Engineer: The target is a Bacteroidota protein containing an NADH:ubiquinone oxidoreductase intermediate-associated protein 30 domain: MVLFHSQNNSNLSQWQVLNDVVMGGRSQANFGVNNQGFAEFSGHVSLENNGGFSSVKYPLSPIDITNFNKLVIKIKGDNKRYQLRLKTNKLDAHSYITYFETSGLWQELEFLFADFYPTYRGRRLELPNFPGEQMEELGFMIANKKAQDFKLEIAQIRLL

The starting design is an 87-residue minibinder: MSQKDLIKLWKLVDKLGNLQFKVAVEKGFSDPSQAPPKEVNEIYKAIKEKDTKKVEKLIKKYNKGHPKKMKEQMEVAKEIFEIRKKE

Computed backbone of the complex, before any changes:
């Protein structure tokens, strides 16, 4: 099942940038279509004012994912580490995350739902991993404890 | 619920979480091994259950000594309930 496909342009306005500015930070980011027709999450992470992250999130109507085991992404990064983030329910305090490395080349990466672990405000929780039953949000975050420019191109996100 | 309402609901939930986290830090929540404050989880559970009276009681309890953050959280919770009437 395809959740997002950048060249169709149908769901770009649904993506919402959320930076550390909400906590007083100074990180900046954009999300939009680049000159090559791909969705692009790009900007600058600043450590100023106890900041250090930038994120983009894709709110979803509830999706039953019980017949799927994996999230699959087709992306092109910049040799930096990113988080892939999920929520079961949009009203949960915590998210489920996994890290992935990027190379500056197009990659197709697979993530088992069972490998996403719960976090709250940057802290891993002692709770079960992502149940793999329902999804109401997915997103990307860059938070590597350093100031850096970043660029992540996103061609497709699907369930498998 | 419309896509515009879903995005608005998502932003309100995020705003509520940020306000509650600022209070958690002032209460000494800084240990990376800790689960979210129990009181925060209780507020989110009551919001999911649409129990407006319980949400009000829990927000008042959690934000004792933080009247500005308490008022902001009450306003955000009210907006969340208004959007959720469209579910």
């Amino acid at each position: 099942m395809v959740l997002f496909h950048s060249q169709n342009n149908s769901n770009l306005s649904q993506w919402q940038v959320l930076n550390d500015v909400v906590m007083g930070g100074r990180s900046q980011a954009n999300f939009g279509v680049n000159n090559q027709g791909f969705a692009e999450f790009s900007g600058h992470v600043s450590l100023e004012n106890n900041g250090g992250f930038s994120s983009v999130k894709y709110p979803l109507s509830p999706i039953d994912i019980t017949n799927f085991n994996k999230l699959v992404i087709k992306i092109k990064g910049d040799n930096k580490r990113y988080q892939l983030r999920l929520k079961t329910n949009k009203l949960d305090a915590h998210s489920y995350i996994t890290y992935f490395e990027t190379s500056g080349l197009w990659q197709e990466l697979e993530f088992l739902f069972a490998d996403f672990y719960p976090t709250y405000r940057g802290r891993r929780l002692e709770l079960p991993n992502f149940p793999g039953e329902q999804m109401e949000e997915l997103g990307f975050m860059i938070a590597n404890k350093k100031a850096q420019d970043f660029k992540l191109e996103i061609a497709q996100i699907r369930l498998l | 619920m419309s896509q515009k309402d879903l995005i608005k609901l998502w932003k309100l939930v995020d705003k509520l979480g940020n306000l509650q986290f600022k209070v958690a830090v002032e209460k000494g929540f800084s240990d990376p091994s800790q689960a979210p404050p129990k009181e925060v989880n209780e507020i989110y559970k009551a919001i999911k259950e649409k129990d407006t009276k319980k949400v009000e009681k829990l927000i008042k309890k959690y934000n004792k000594g933080h009247p500005k953050k308490m008022k902001e959280q009450m306003e955000v919770a009210k907006e969340i309930f208004e959007i959720r009437k469209k579910e």

Where do they meet?

Analyst: The structures and outcomes here are all computational estimates, with nothing measured. The binder's first helix runs across target strand residues Gln16, Leu18, Lys57 and Pro59, reaching Met23, Tyr120 and Arg121. The first, second and fourth helices gather around the target loop from Asn89 to Ala93, and a binder loop lies against target Arg123.

Engineer: Can L6K, in the first helix, be regarded as beneficial?

Analyst: No, it is predicted to be highly detrimental. Binder Leu6 rests on target Pro59, Leu60 and Lys90, whereas the lysine variant has no reliable placement. A charge may be hard to accommodate on that partly nonpolar patch, at least in this design.

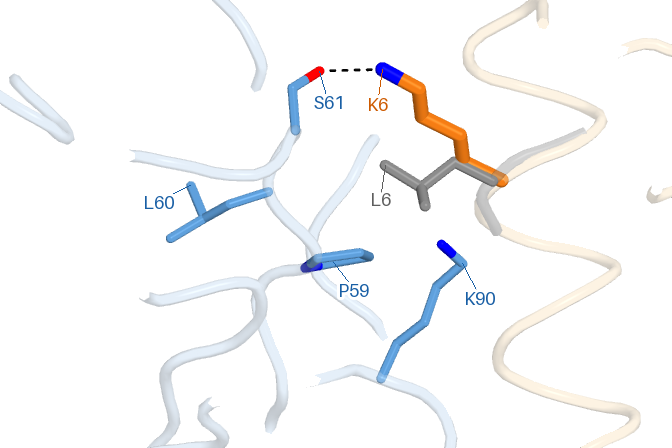
L6K beside target Pro59, Leu60, Ser61 and Lys90, with the old side chain gray, the new one orange and target residues blue. Only one of the repeated predictions is pictured each time, with dashes for its possible hydrogen bonds; only those that persist from model to model count as bonds in the text.

Engineer: What happens if we go with L9Y, a turn further along?

Analyst: Predicted binding gets much weaker. Binder Leu9 leans on target Lys90, and with tyrosine the complex becomes uncertain. Perhaps the long, rigid ring fits poorly beside that loop.

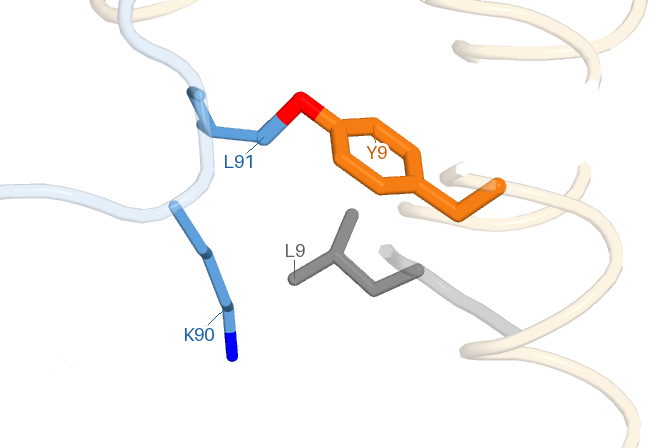
L9Y with target Lys90 and Leu91.

Engineer: Before I put F21L/E87T on the order sheet, does it hurt binding?

Analyst: Yes, modelled binding suffers badly. Binder Phe21, in the first helix, lies against target Met23, Tyr120 and Arg121, while the terminal Glu87 only grazes target Lys90. The variant has no convincing binding mode. Losing the aromatic surface could matter, but this round cannot separate the substitutions.

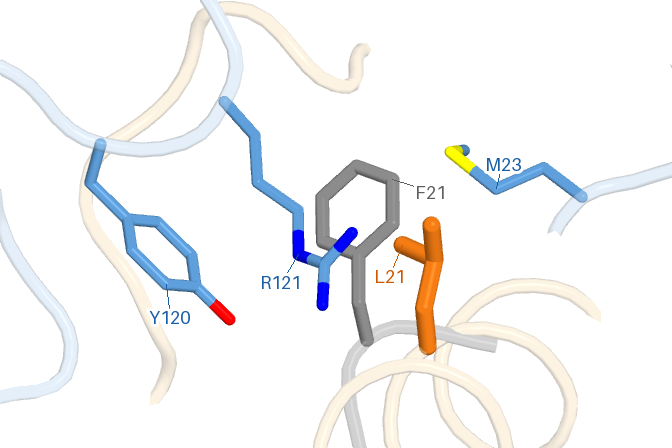
F21L with target Met23, Tyr120 and Arg121.

Engineer: What consequence does E87L have?

Analyst: Binding is predicted to become far weaker, with no dependable arrangement of the chains. The binder glutamate's faint contact hardly explains that, though its charge may complement target Lys90. Since changing this position alone is so costly, the previous loss cannot be pinned on F21L.

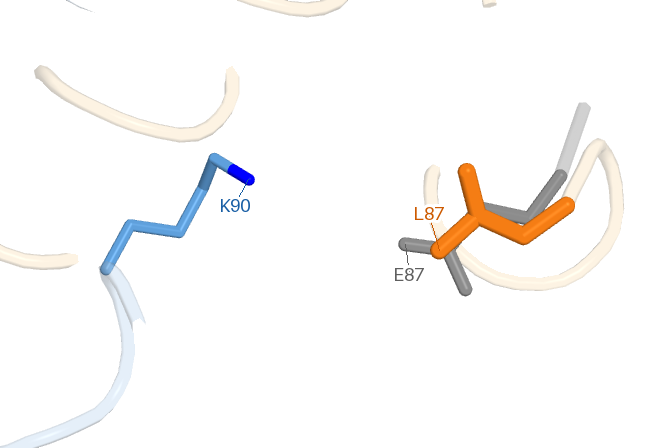
E87L with target Lys90.

Engineer: For my report, what is the expected effect of W10V, in the first helix?

Analyst: It is expected to enhance binding, and becomes the baseline. Binder Trp10 covers target Gln16, Lys57 and Pro59 and hydrogen-bonds to Glu137. Valine keeps only Pro59 in this model. Fewer contacts fare better, possibly because a compact side chain lets the helix settle against the strands.

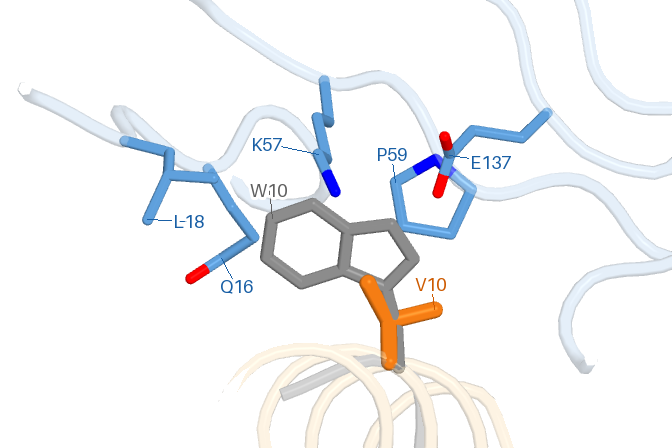
W10V with target Gln16, Leu18, Lys57, Pro59 and Glu137.

Engineer: Does D14S, on the next turn, improve or worsen binding?

Analyst: It worsens predicted binding sharply. In the current baseline, binder Asp14 forms a salt bridge with target Lys57. Neutral serine cannot supply that charge pairing, which may be why the variant's position on the target is unresolved.

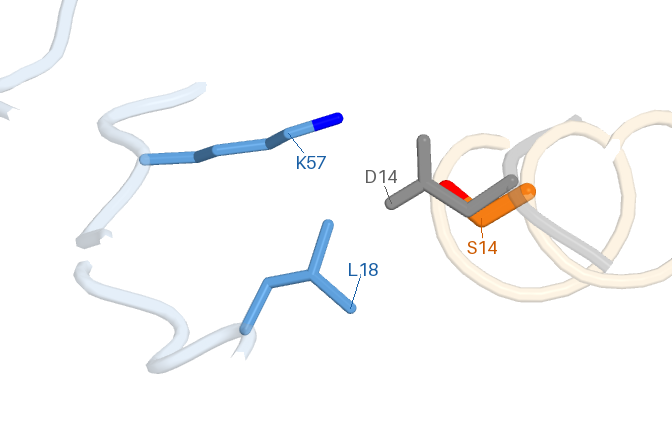
D14S laid onto the earlier design's pose, with target Leu18 and Lys57.

Engineer: Is Y44H, in the second helix, beneficial for engaging the target?

Analyst: Yes, the predicted benefit is large, and it joins W10V in the baseline. Binder Tyr44 sits against target Leu91 and Ala93. Histidine retains Ala93 and hydrogen-bonds to the backbone of Leu91, although binder Leu6 loses touch with target Leu60. The smaller ring plausibly puts a nitrogen where the loop's backbone can use it.

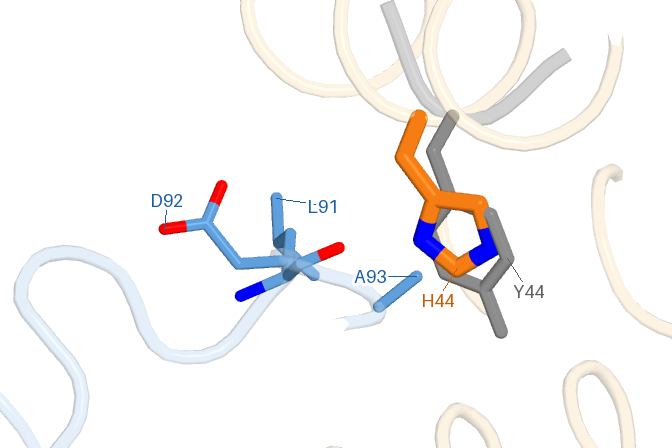
Y44H with target Leu91, Asp92 and Ala93.

Engineer: And if we go with L9I/S33K?

Analyst: Predicted binding improves, so both are carried forward. Binder Ile9 meets target Lys90 just as leucine does. In the binder loop, Ser33 brushes target Arg123, and lysine brushes both Arg121 and Arg123. These small differences don't explain the gain, and neither substitution can take the credit alone.

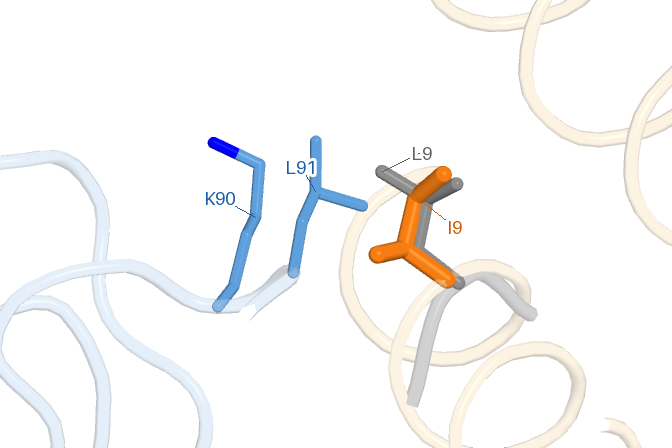
L9I with target Lys90 and Leu91.

Engineer: Would ordering K22L, in the first helix, hurt binding?

Analyst: No, it is computed to be essentially neutral, and the baseline stands. Binder Lys22 touches target Met23, while leucine finds no lasting partner. That contact seems dispensable.

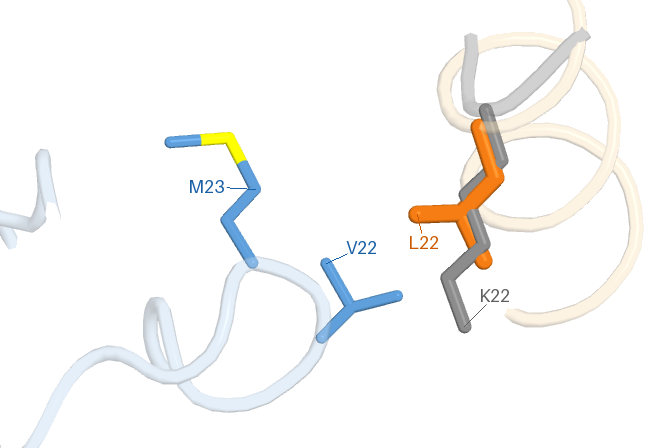
K22L with target Val22 and Met23.

Engineer: What consequence does L6K have on the present baseline?

Analyst: Practically none is predicted, so leucine stays. Binder Lys6 keeps target Pro59 and Leu60, gives up Lys90 and hydrogen-bonds to Ser61. Binder Gln3 also gains hydrogen bonds to the backbone of target Gln14 and Pro59, and binder Ile7 reaches target Trp15. Given the first round, tolerance for lysine apparently depends on the rest of the binder.

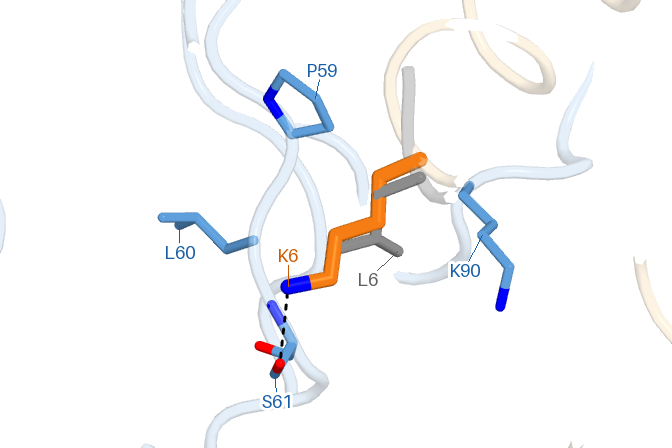
L6K with target Pro59, Leu60, Ser61 and Lys90.

Engineer: Briefly, what should I expect from K61E, in the third helix?

Analyst: It is expected to have little effect, and is not kept. Neither lysine nor glutamate makes a persistent target contact here, which probably explains why reversing the charge matters so little.

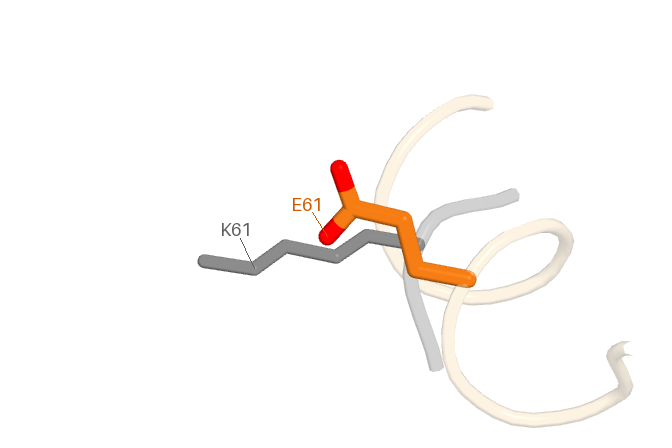
K61E, with no target residue close enough to draw.

Engineer: Does Q3M, early in the first helix, improve or worsen things?

Analyst: Neither; it looks neutral in the prediction and is left out. Binder Gln3 lies against target Gln14 and hydrogen-bonds to it. Methionine preserves only the packing, and binder Leu6 slips off target Pro59. The hydrogen bond appears to contribute little.

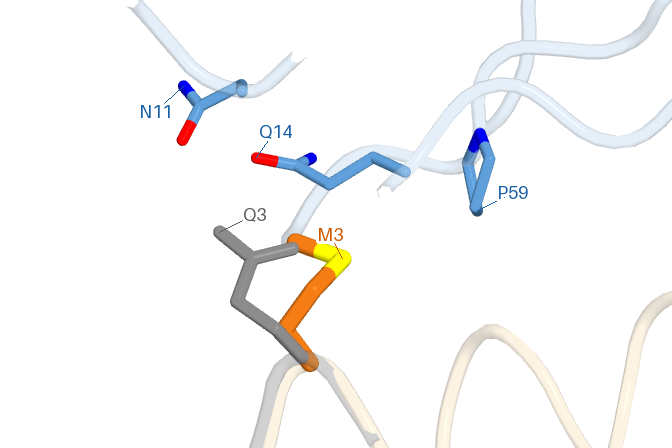
Q3M with target Asn11, Gln14 and Pro59.

Engineer: Can L6K/N63S be counted as beneficial?

Analyst: No, it is predicted to be inconsequential, leaving the baseline as it is. Binder Lys6 again trades target Lys90 for a hydrogen bond to Ser61. Binder Gln3 swaps its usual bond to target Gln14 for backbone bonds to Gln14 and Pro59, and binder Ile7 meets target Trp15. Position 63, in the third helix, has no stable target contact with either side chain, consistent with the pair resembling L6K alone.

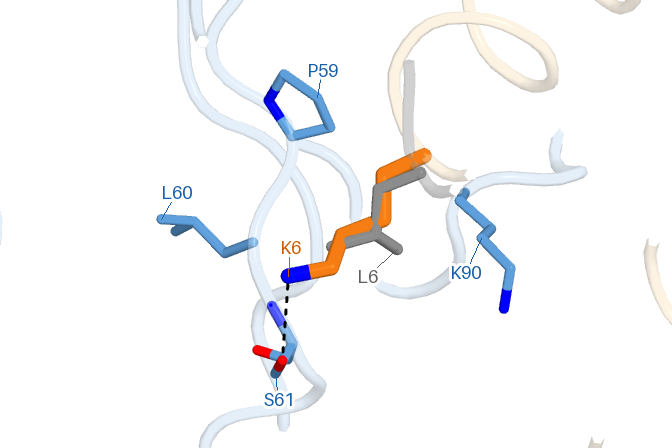
L6K with target Pro59, Leu60, Ser61 and Lys90.

Engineer: What happens to binding with L6F?

Analyst: It gets much weaker in the prediction. Phenylalanine keeps leucine's partners and adds target Pro62 and Glu136. Binder Ile7 gains target Pro59, and binder Asp14 pairs with target Lys57. However, binder Val10 loses the contact it has with Lys57 in this baseline, and binder Asn18 and Lys22 leave target Met23. The bulky ring may shift the helix, loosening its far end.

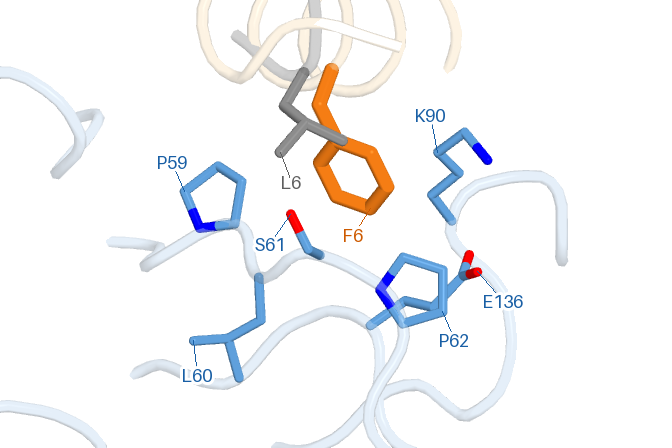
L6F with target Pro59, Leu60, Ser61, Pro62, Lys90 and Glu136.

Engineer: Before Q34G/R84L goes on the order sheet, does it hurt?

Analyst: No, modelled binding is about the same, and neither is adopted. In the binder loop, Gln34 skims target Arg123, and glycine skims Arg123 and Leu125. In the fourth helix, both Arg84 and its leucine replacement rest on target Leu91.

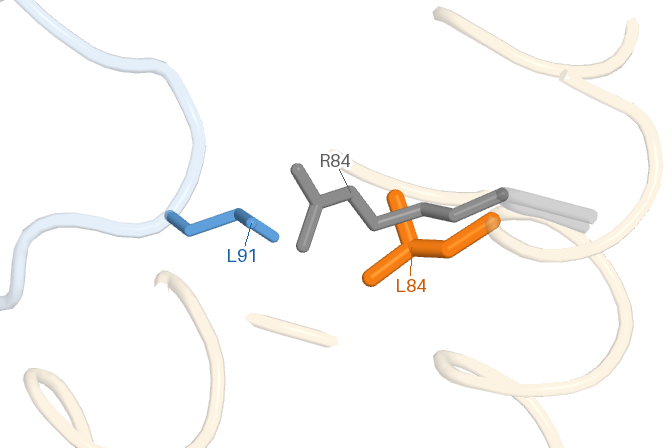
R84L with target Leu91.

Engineer: What consequence does R84L have by itself?

Analyst: Predicted binding is essentially unchanged, so arginine stays. Either side chain covers target Leu91, suggesting that nonpolar surface matters more here than charge. Q34G therefore seems close to neutral too.

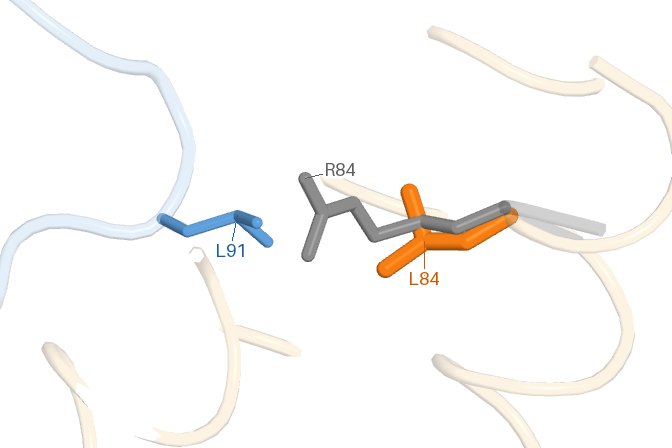
R84L with target Leu91.

Engineer: Which design comes out best overall?

Analyst: The one carrying L9I/W10V/S33K/Y44H, with a confidently modelled interface and far better predicted binding than the start: MSQKDLIKIVKLVDKLGNLQFKVAVEKGFSDPKQAPPKEVNEIHKAIKEKDTKKVEKLIKKYNKGHPKKMKEQMEVAKEIFEIRKKE

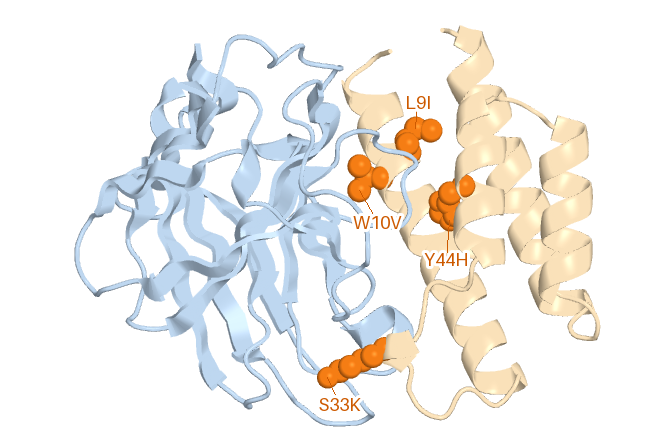
The final complex, with the target pale blue, the binder pale orange and side chains differing from the start as orange spheres.

Engineer: So what does this target want from a binder?

Analyst: The predictions favor compact aliphatic side chains along the first helix: binder Leu6 and Val10 over target Pro59, Ile9 against target Lys90, and Val13 against target Leu91. They favor histidine at binder position 44, bonding to the backbone of Leu91, with arginine or leucine at 84 covering its side chain.

They also favor keeping the acids at binder positions 14 and 87. In the final model, Glu87 forms a salt bridge with target Lys90, while Asp14 lies on target Leu18 and pairs with Lys57 only in some models.

Binder Lys48 pairs with target Asp92, Gly17 and Asn18 hydrogen-bond to target Arg121, and Phe21 covers target Met23 and Arg121, though no round isolates their contributions. Binder positions 3, 22, 34, 61 and 63 appear tolerant of the substitutions tried. The predictions argue against large aromatics at 6, 9 and 10, even where they add contacts, and lysine at 6 is neutral at best.